User: A loop leucine on my target sits against an alanine, a valine and a tryptophan of my nanobody. The target is a putative restriction endonuclease domain-containing protein from Cyanobacteriota.

Target: MACPWAAVAPACALATSLSGARPKTAMSNSSINQGRILRNLMRLMDVTCGHSLYEVLPRGVQMWLPEQERGVYPDLIVVAGAPLLHDGQADRVLNPCVLFEILSDPTPSYSPEAAALPERGGLFRQCRAIPYLQAYVFVHQTEARVEQFYRADAEHLWGMTAQTGLDSVVELAITNARLPMMDIYAQVDSSLLV

Starting nanobody: QVQLQESGGGLVQAGGSLRLSCAASGSTFRIFFTGWYRQAPGKEREQVAGIYIGDYIKYADSVKGRFTISRDNDTVYLQMNSLKPEDTAVYYCAAVVIDFDNFGKLFGYWGQGTQVTVSS

Modelled complex:
């Protein structure tokens, strides 16, 4: 698995055990909150984008990085129209238009996989080569914060917006979609939010 | 804002042909994706054919080899040959566009639909 932000769970769990930390911290409430955020995002994107024109693909589907010739697993892929497949591979999508990444609970710097926030920035840079991609959205799970990087022109410029707090609204760079922060974070354990 | 106008639907006997057209007009835009969808009574709307950026084309298995999608500027066509009664549906044009008058945001639009009826 070459994806720095997908499918790394066993290594993180093992590293926590090897450091003498409490067993099962990798299965903490933050893992549950990541799942809740993903569920909320899937529902919001289906409602907001009109799913018959857009398709929302959850974790477990790869997107293809053409310059790196490898697949990666984002948390959520939104496709306009139908998925285009790399070499007919049913699990490799060529045409994401929006990507969501729910940032892992910051694992202490005991594991390179868990401390890959700069690498997630590096992955975003690699994804900018995908001609279909219009927005890359980071959703924090330890505070109510969403950062959207969006394509400001056809080739090179990317802009950035950020929303903080449950009373804010994310305005996606696609389909004039508005995602209230309180809906993104619905049922998320508030003791883990700032 | 962009408007999509379909034309070319109608009644045809099985084995016949029809050509649907979808003209896009309105604000300054670039086509990101355009396609044809259909919905038969009691069934969900399905994509029949699509053209994506880079001129990649995809067809539903049920129409491959019989239908051809093409584009000339801002008009998208669907040539439908060897029509079967199962092809009877309302056909919709759809597009996702980059709207340069609105900071390059993507917007999705649907046409009003045109009826295609294939009699046996």
């Amino acid at each position: 698995m070459a994806c720095p932000w997908a499918a790394v769970a066993p290594a993180c769990a093992l590293a926590t055990s090897l450091s003498g930390a409490r067993p099962k911290t990798a299965m903490s409430n933050s893992s549950i909150n990541q799942g809740r955020i993903l569920r909320n995002l899937m529902r919001l994107m289906d409602v907001t984008c009109g799913h018959s024109l857009y398709e929302v693909l959850p974790r477990g589907v790869q997107m293809w990085l053409p310059e790196q010739e490898r697949g990666v697993y984002p948390d959520l892929i939104v496709v306009a129209g139908a998925p285009l497949l790399h070499d007919g591979q049913a699990d490799r999508v060529l045409n994401p238009c929006v990507l969501f990444e729910i940032l892992s609970d910051p694992t202490p710097s005991y594991s390179p996989e868990a401390a890959a926030l700069p690498e997630r920035g590096g992955l975003f840079r690699q994804c900018r080569a995908i001609p279909y991609l219009q927005a890359y959205v980071f959703v924090h799970q330890t505070e109510a914060r969403v950062e959207q990087f969006y394509r400001a022109d056809a080739e090179h410029l990317w802009g950035m917006t950020a929303q903080t707090g449950l009373d804010s609204v994310v305005e996606l760079a696609i389909t004039n979609a508005r995602l209230p922060m309180m809906d993104i974070y619905a049922q998320v354990d508030s003791s883990l939010l700032v | 804002q962009v408007q999509l106008q379909e034309s070319g639907g109608g009644l045809v006997q099985a084995g016949g042909s029809l050509r649907l057209s979808c003209a896009a007009s309105g604000s300054t835009f670039r086509i990101f994706f355009t396609g044809w969808y259909r919905q038969a009574p009691g069934k969900e709307r399905e994509q029949v054919a699509g053209i994506y950026i880079g001129d990649y084309i995809k067809y539903a298995d049920s129409v491959k080899g019989r239908f051809t999608i093409s584009r000339d500027n801002d008009t998208v066509y669907l040539q439908m040959n060897s029509l079967k009664p199962e092809d009877t549906a309302v056909y919709y044009c759809a597009a996702v566009v980059i709207d340069f008058d609105n900071f390059g945001k993507l917007f999705g639009y649907w046409g009003q639909g045109t009826q295609v009826t294939v009699s046996s």

Advisor: That is target L53, numbering sequentially along each chain rather than by an antibody scheme. All structures and binding effects here are computed, not measured.

User: Binder F103 rests on target Y150, and binder G108 grazes target L53, Y54 and T175. With F103M and G108V, would binding get stronger?

Advisor: No, it is predicted to weaken greatly. The mutant has no reliable pose, so contacts cannot show which edit is responsible.

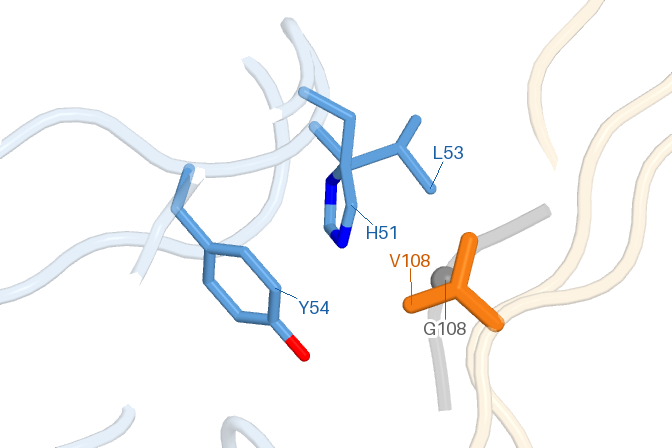
G108V is shown near target H51, L53 and Y54, with the old side chain gray, the new one orange and target residues blue. Here and below, any dashes link polar atoms that lie close in one sampled model; only those that persist from model to model count as bonds in the text.

User: Evaluate L106P against the starting design. Binder L106 touches target Q134 and I174 and forms backbone hydrogen bonds with A173 and T175.

Advisor: It probably underperforms. Proline still touches that patch, but the hydrogen bonds vanish, likely because it lacks an amide hydrogen and restricts the backbone.

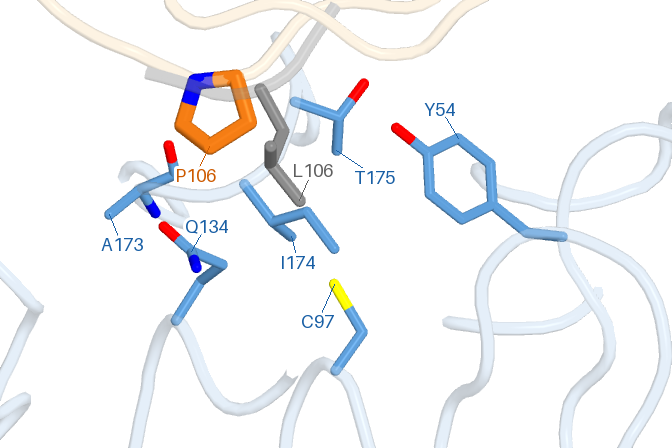
L106P is shown with target Q134, A173, I174 and T175.

User: Predict the consequence of Y52F. In CDR2, Y52 lies against target G81, A82 and L84 and hydrogen-bonds to the A82 backbone.

Advisor: Probably stronger engagement, making this the best design so far. Phenylalanine loses that bond but keeps the packing and adds target Y132, while binder Q47 bonds to the target G81 backbone. The hydroxyl appears dispensable on this largely nonpolar patch.

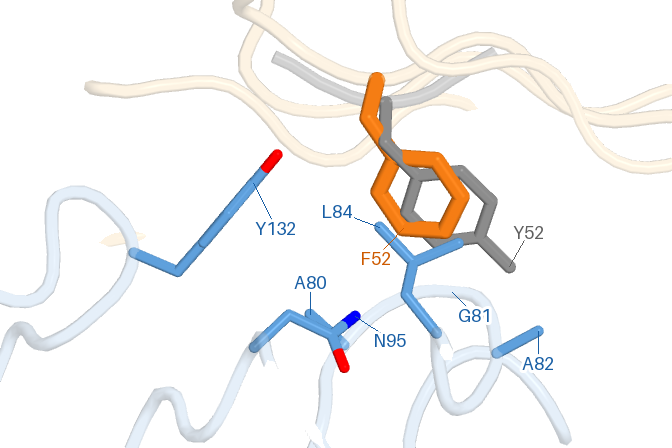
Y52F is shown with target G81, A82, L84 and Y132.

User: Binder I53 meets target Y132 through packing and a backbone hydrogen bond. Would adding I53V strengthen binding?

Advisor: No, predicted binding stays about the same, so I53 remains. Valine keeps both interactions, suggesting the extra carbon matters little.

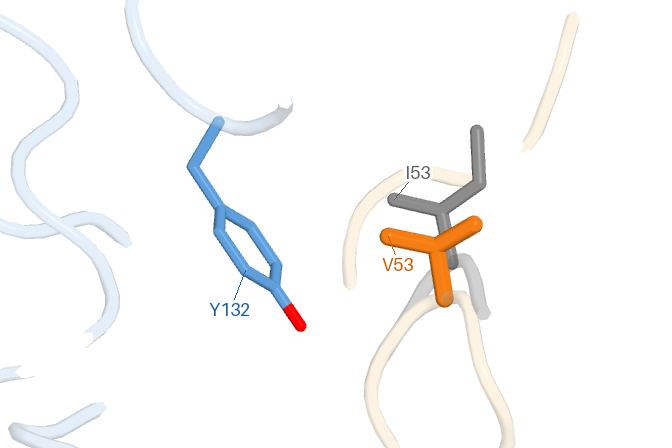
I53V is shown with target Y132.

User: How does K58V with A94I compare? Binder K58 bonds to the target P83 backbone, and binder A94 touches target L53.

Advisor: It probably underperforms the best design so far. V58 touches target L84 and I94 keeps target L53, but the bonds to target P83 and G81 disappear. Losing them may explain the decline, though neither edit is isolated.

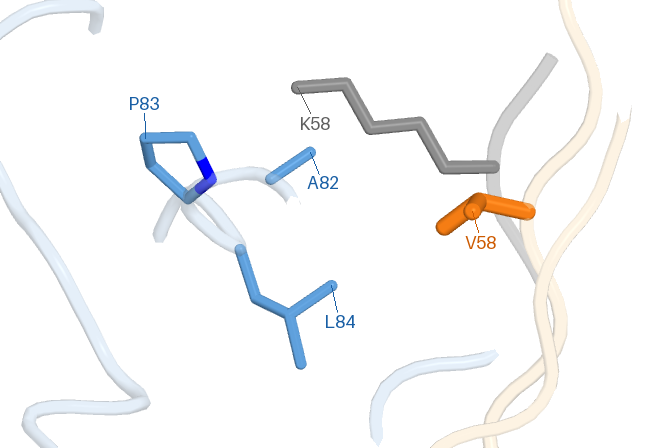
K58V is shown with target A82, P83 and L84.

User: In CDR3, K105 leans on target A173. What does K105Y do to engagement?

Advisor: It probably becomes much weaker. Tyrosine keeps target A173 and adds Y150, while binder F107 shifts from target N176 to T175. These contacts do not explain so large a loss.

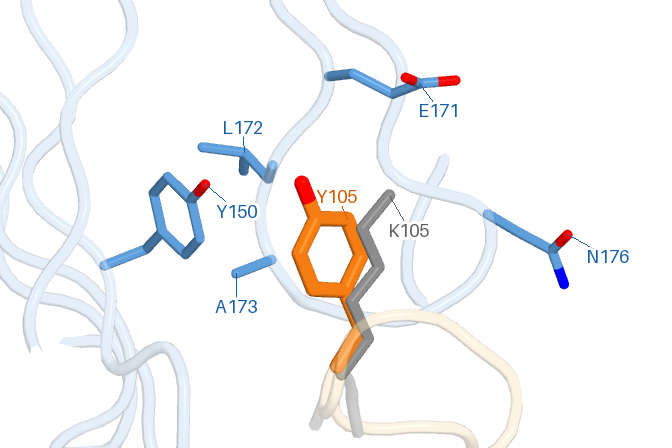
K105Y is shown with target Y150, E171 and A173.

User: Would K105P, at that same contact with target A173, strengthen binding?

Advisor: No, it is expected to weaken sharply, and no dependable pose emerges. Proline may distort the backbone beside binder L106 and its hydrogen bonds.

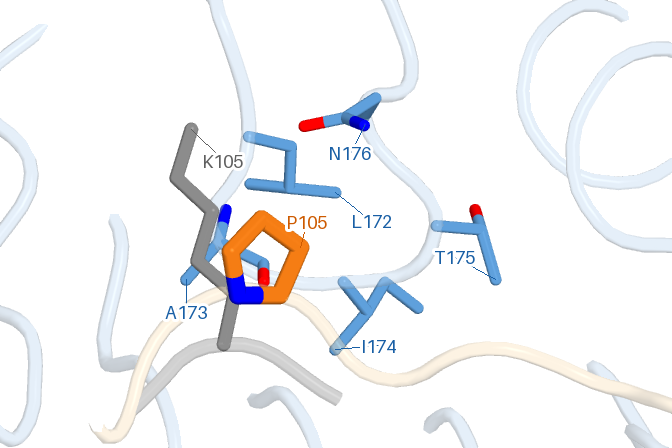
K105P is shown with target A173, I174 and T175.

User: Evaluate K105H, again replacing the lysine beside target A173.

Advisor: It probably underperforms, though less severely. Histidine retains the contact, so touching A173 seems insufficient. Lysine's flexibility or positive charge may be what all three replacements lack.

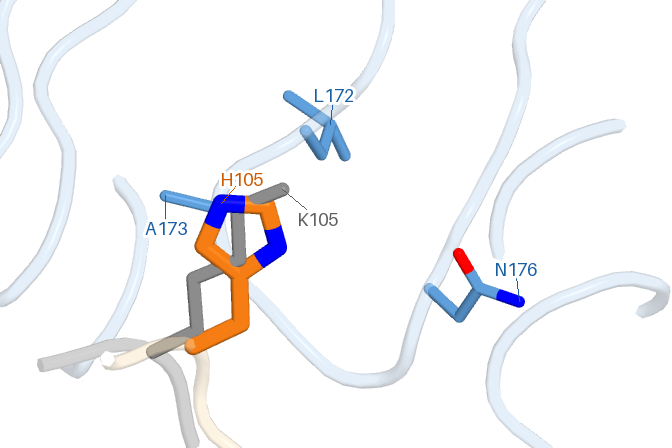
K105H is shown with target L172, A173 and N176.

User: Predict the effect of R30G with G104S. Binder R30 only brushes target A154, as binder G104 does target Q134.

Advisor: Probably far weaker engagement, with no trustworthy pose. Both edits exchange a glycine, in or out, and could alter loop shape, but the cause is unresolved.

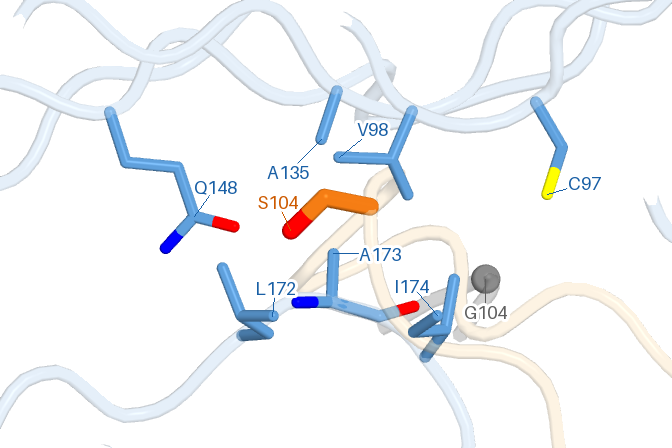
G104S is laid onto the earlier design's pose near target C97, V98, A173 and I174.

User: Binder Y56 touches target L84, and binder V96 touches target L53 and A80. Would Y56R with V96F bind more strongly?

Advisor: No, modelled binding weakens. Both keep their partners and F96 adds target Y54, but binder F32 loses target A80 and binder F107 loses target N176. The larger ring may displace its neighbours, although arginine could also suit the leucine patch poorly.

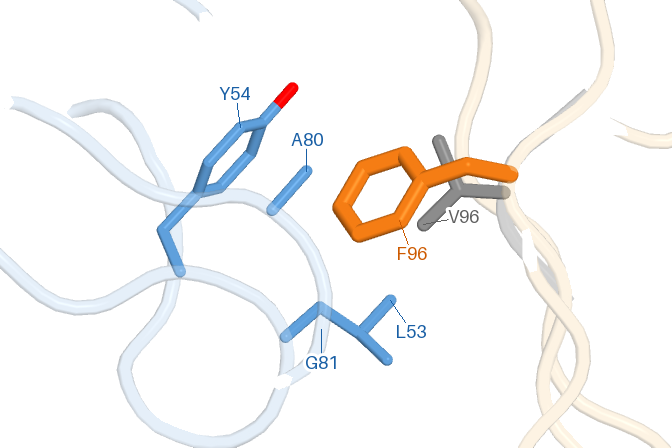
V96F is shown with target L53, Y54 and A80.

User: How does V96P alone compare, changing that valine against target L53 and A80?

Advisor: It probably falls far below the best design so far. No convincing pose forms, perhaps because proline disrupts the backbone at the base of CDR3.

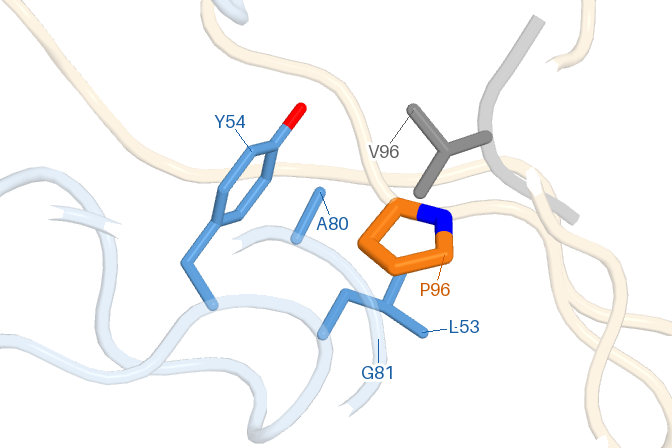
V96P is laid onto the earlier design's pose near target L53, Y54 and A80.

User: Binder F107 rests against target N176. Predict the consequence of F107G.

Advisor: Probably stronger engagement, and it is carried forward with Y52F. Glycine only skims target Y54 and T175, but binder N102 and the L106 backbone gain hydrogen bonds to T175. Removing the ring may let CDR3 settle closer.

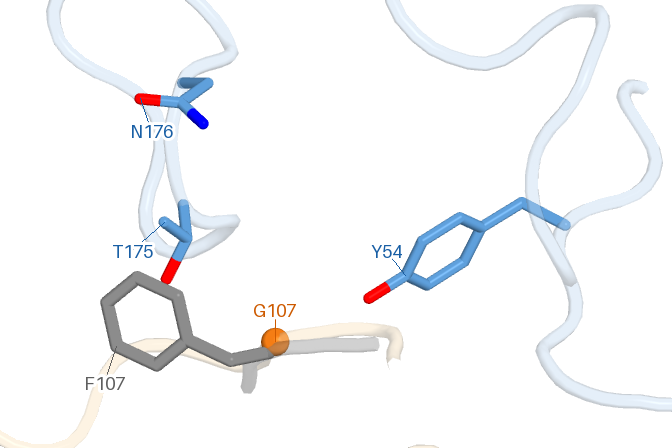
F107G is shown with target Y54, T175 and N176.

User: Binder G54 has no consistent target contact, while binder A94 meets target L53. Would G54L with A94P strengthen binding?

Advisor: No, it is predicted to weaken. L54 reaches target P131 and P94 keeps target L53, so the contacts offer no explanation. Backbone strain from proline is one possibility.

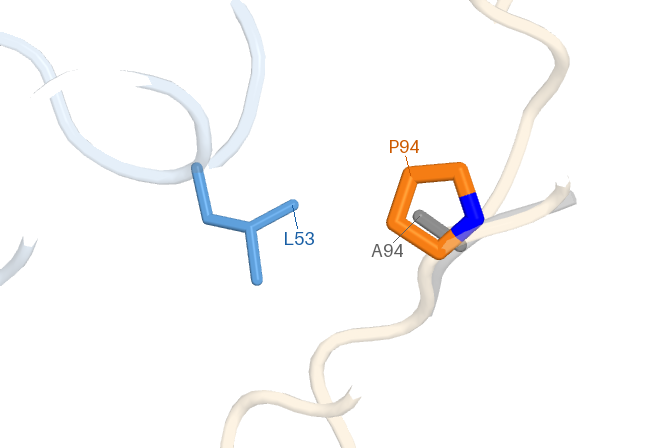
A94P is shown with target L53.

User: Evaluate F32L with G54L. In CDR1, F32 contacts target A80, C97, Y132 and Q134, while binder G54 still lacks a steady partner.

Advisor: This mutant probably outperforms the best design so far, and both edits are kept. The leucines touch target P131 and Y132 only lightly, but binder I53 gains target P131, binder Y56 gains target L94, and binder F100 gains target D153. The loops may be reseating together, and neither edit can take sole credit.

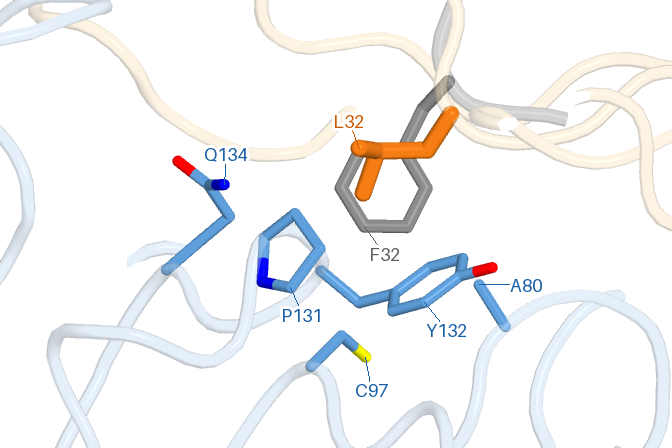
F32L is shown with target A80, C97, P131, Y132 and Q134.

User: Predict the effect of F52V with K105E. Binder F52 now touches target A82 and L84, and binder K105 touches target A173 and forms a salt bridge with E171.

Advisor: Probably much weaker engagement. V52 scarcely reaches its patch, E105 lies along target A173 to T175 without the salt bridge, and binder I53 loses its bond to target Y132. Lost aromatic packing and repulsion from target E171 could both contribute.

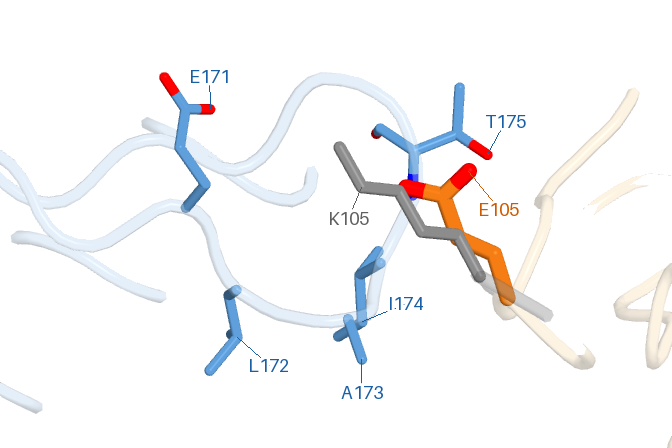
K105E is shown with target E171, A173, I174 and T175.

User: Which design is best overall?

Advisor: The one carrying F32L, Y52F, G54L and F107G. It is predicted to be far better than the start, with a confidently modelled interface.

Final nanobody: QVQLQESGGGLVQAGGSLRLSCAASGSTFRILFTGWYRQAPGKEREQVAGIFILDYIKYADSVKGRFTISRDNDTVYLQMNSLKPEDTAVYYCAAVVIDFDNFGKLGGYWGQGTQVTVSS

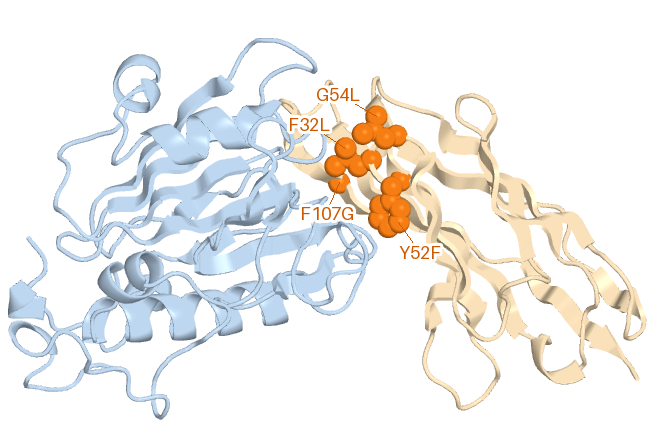
The final complex shows the target in pale blue and the binder in pale orange, with side chains changed from the start as orange spheres.

User: What does this target want from a binder?

Advisor: The predictions favor a CDR3 that pairs with the backbone of target A173 and T175 through binder L106. Around it, they favor lysine at 105 facing target E171, glycine over phenylalanine at 107, and N102 bonding to target T175.

They also favor nonpolar packing across the target's loops. That means binder F52 and Y56 on target L84, isoleucine or valine at binder 53 on target Y132, and leucines together at binder 32 and 54. Compact binder A94 and V96 join Y37 and W110 around target L53, while binder Q47 and K58 supply hydrogen bonds to the target backbone.

They disfavor proline at binder 96, 105 or 106, and every tested replacement of K105. Extra bulk at binder 94, 96 or 108 also looks unfavorable, though that evidence comes only from paired edits.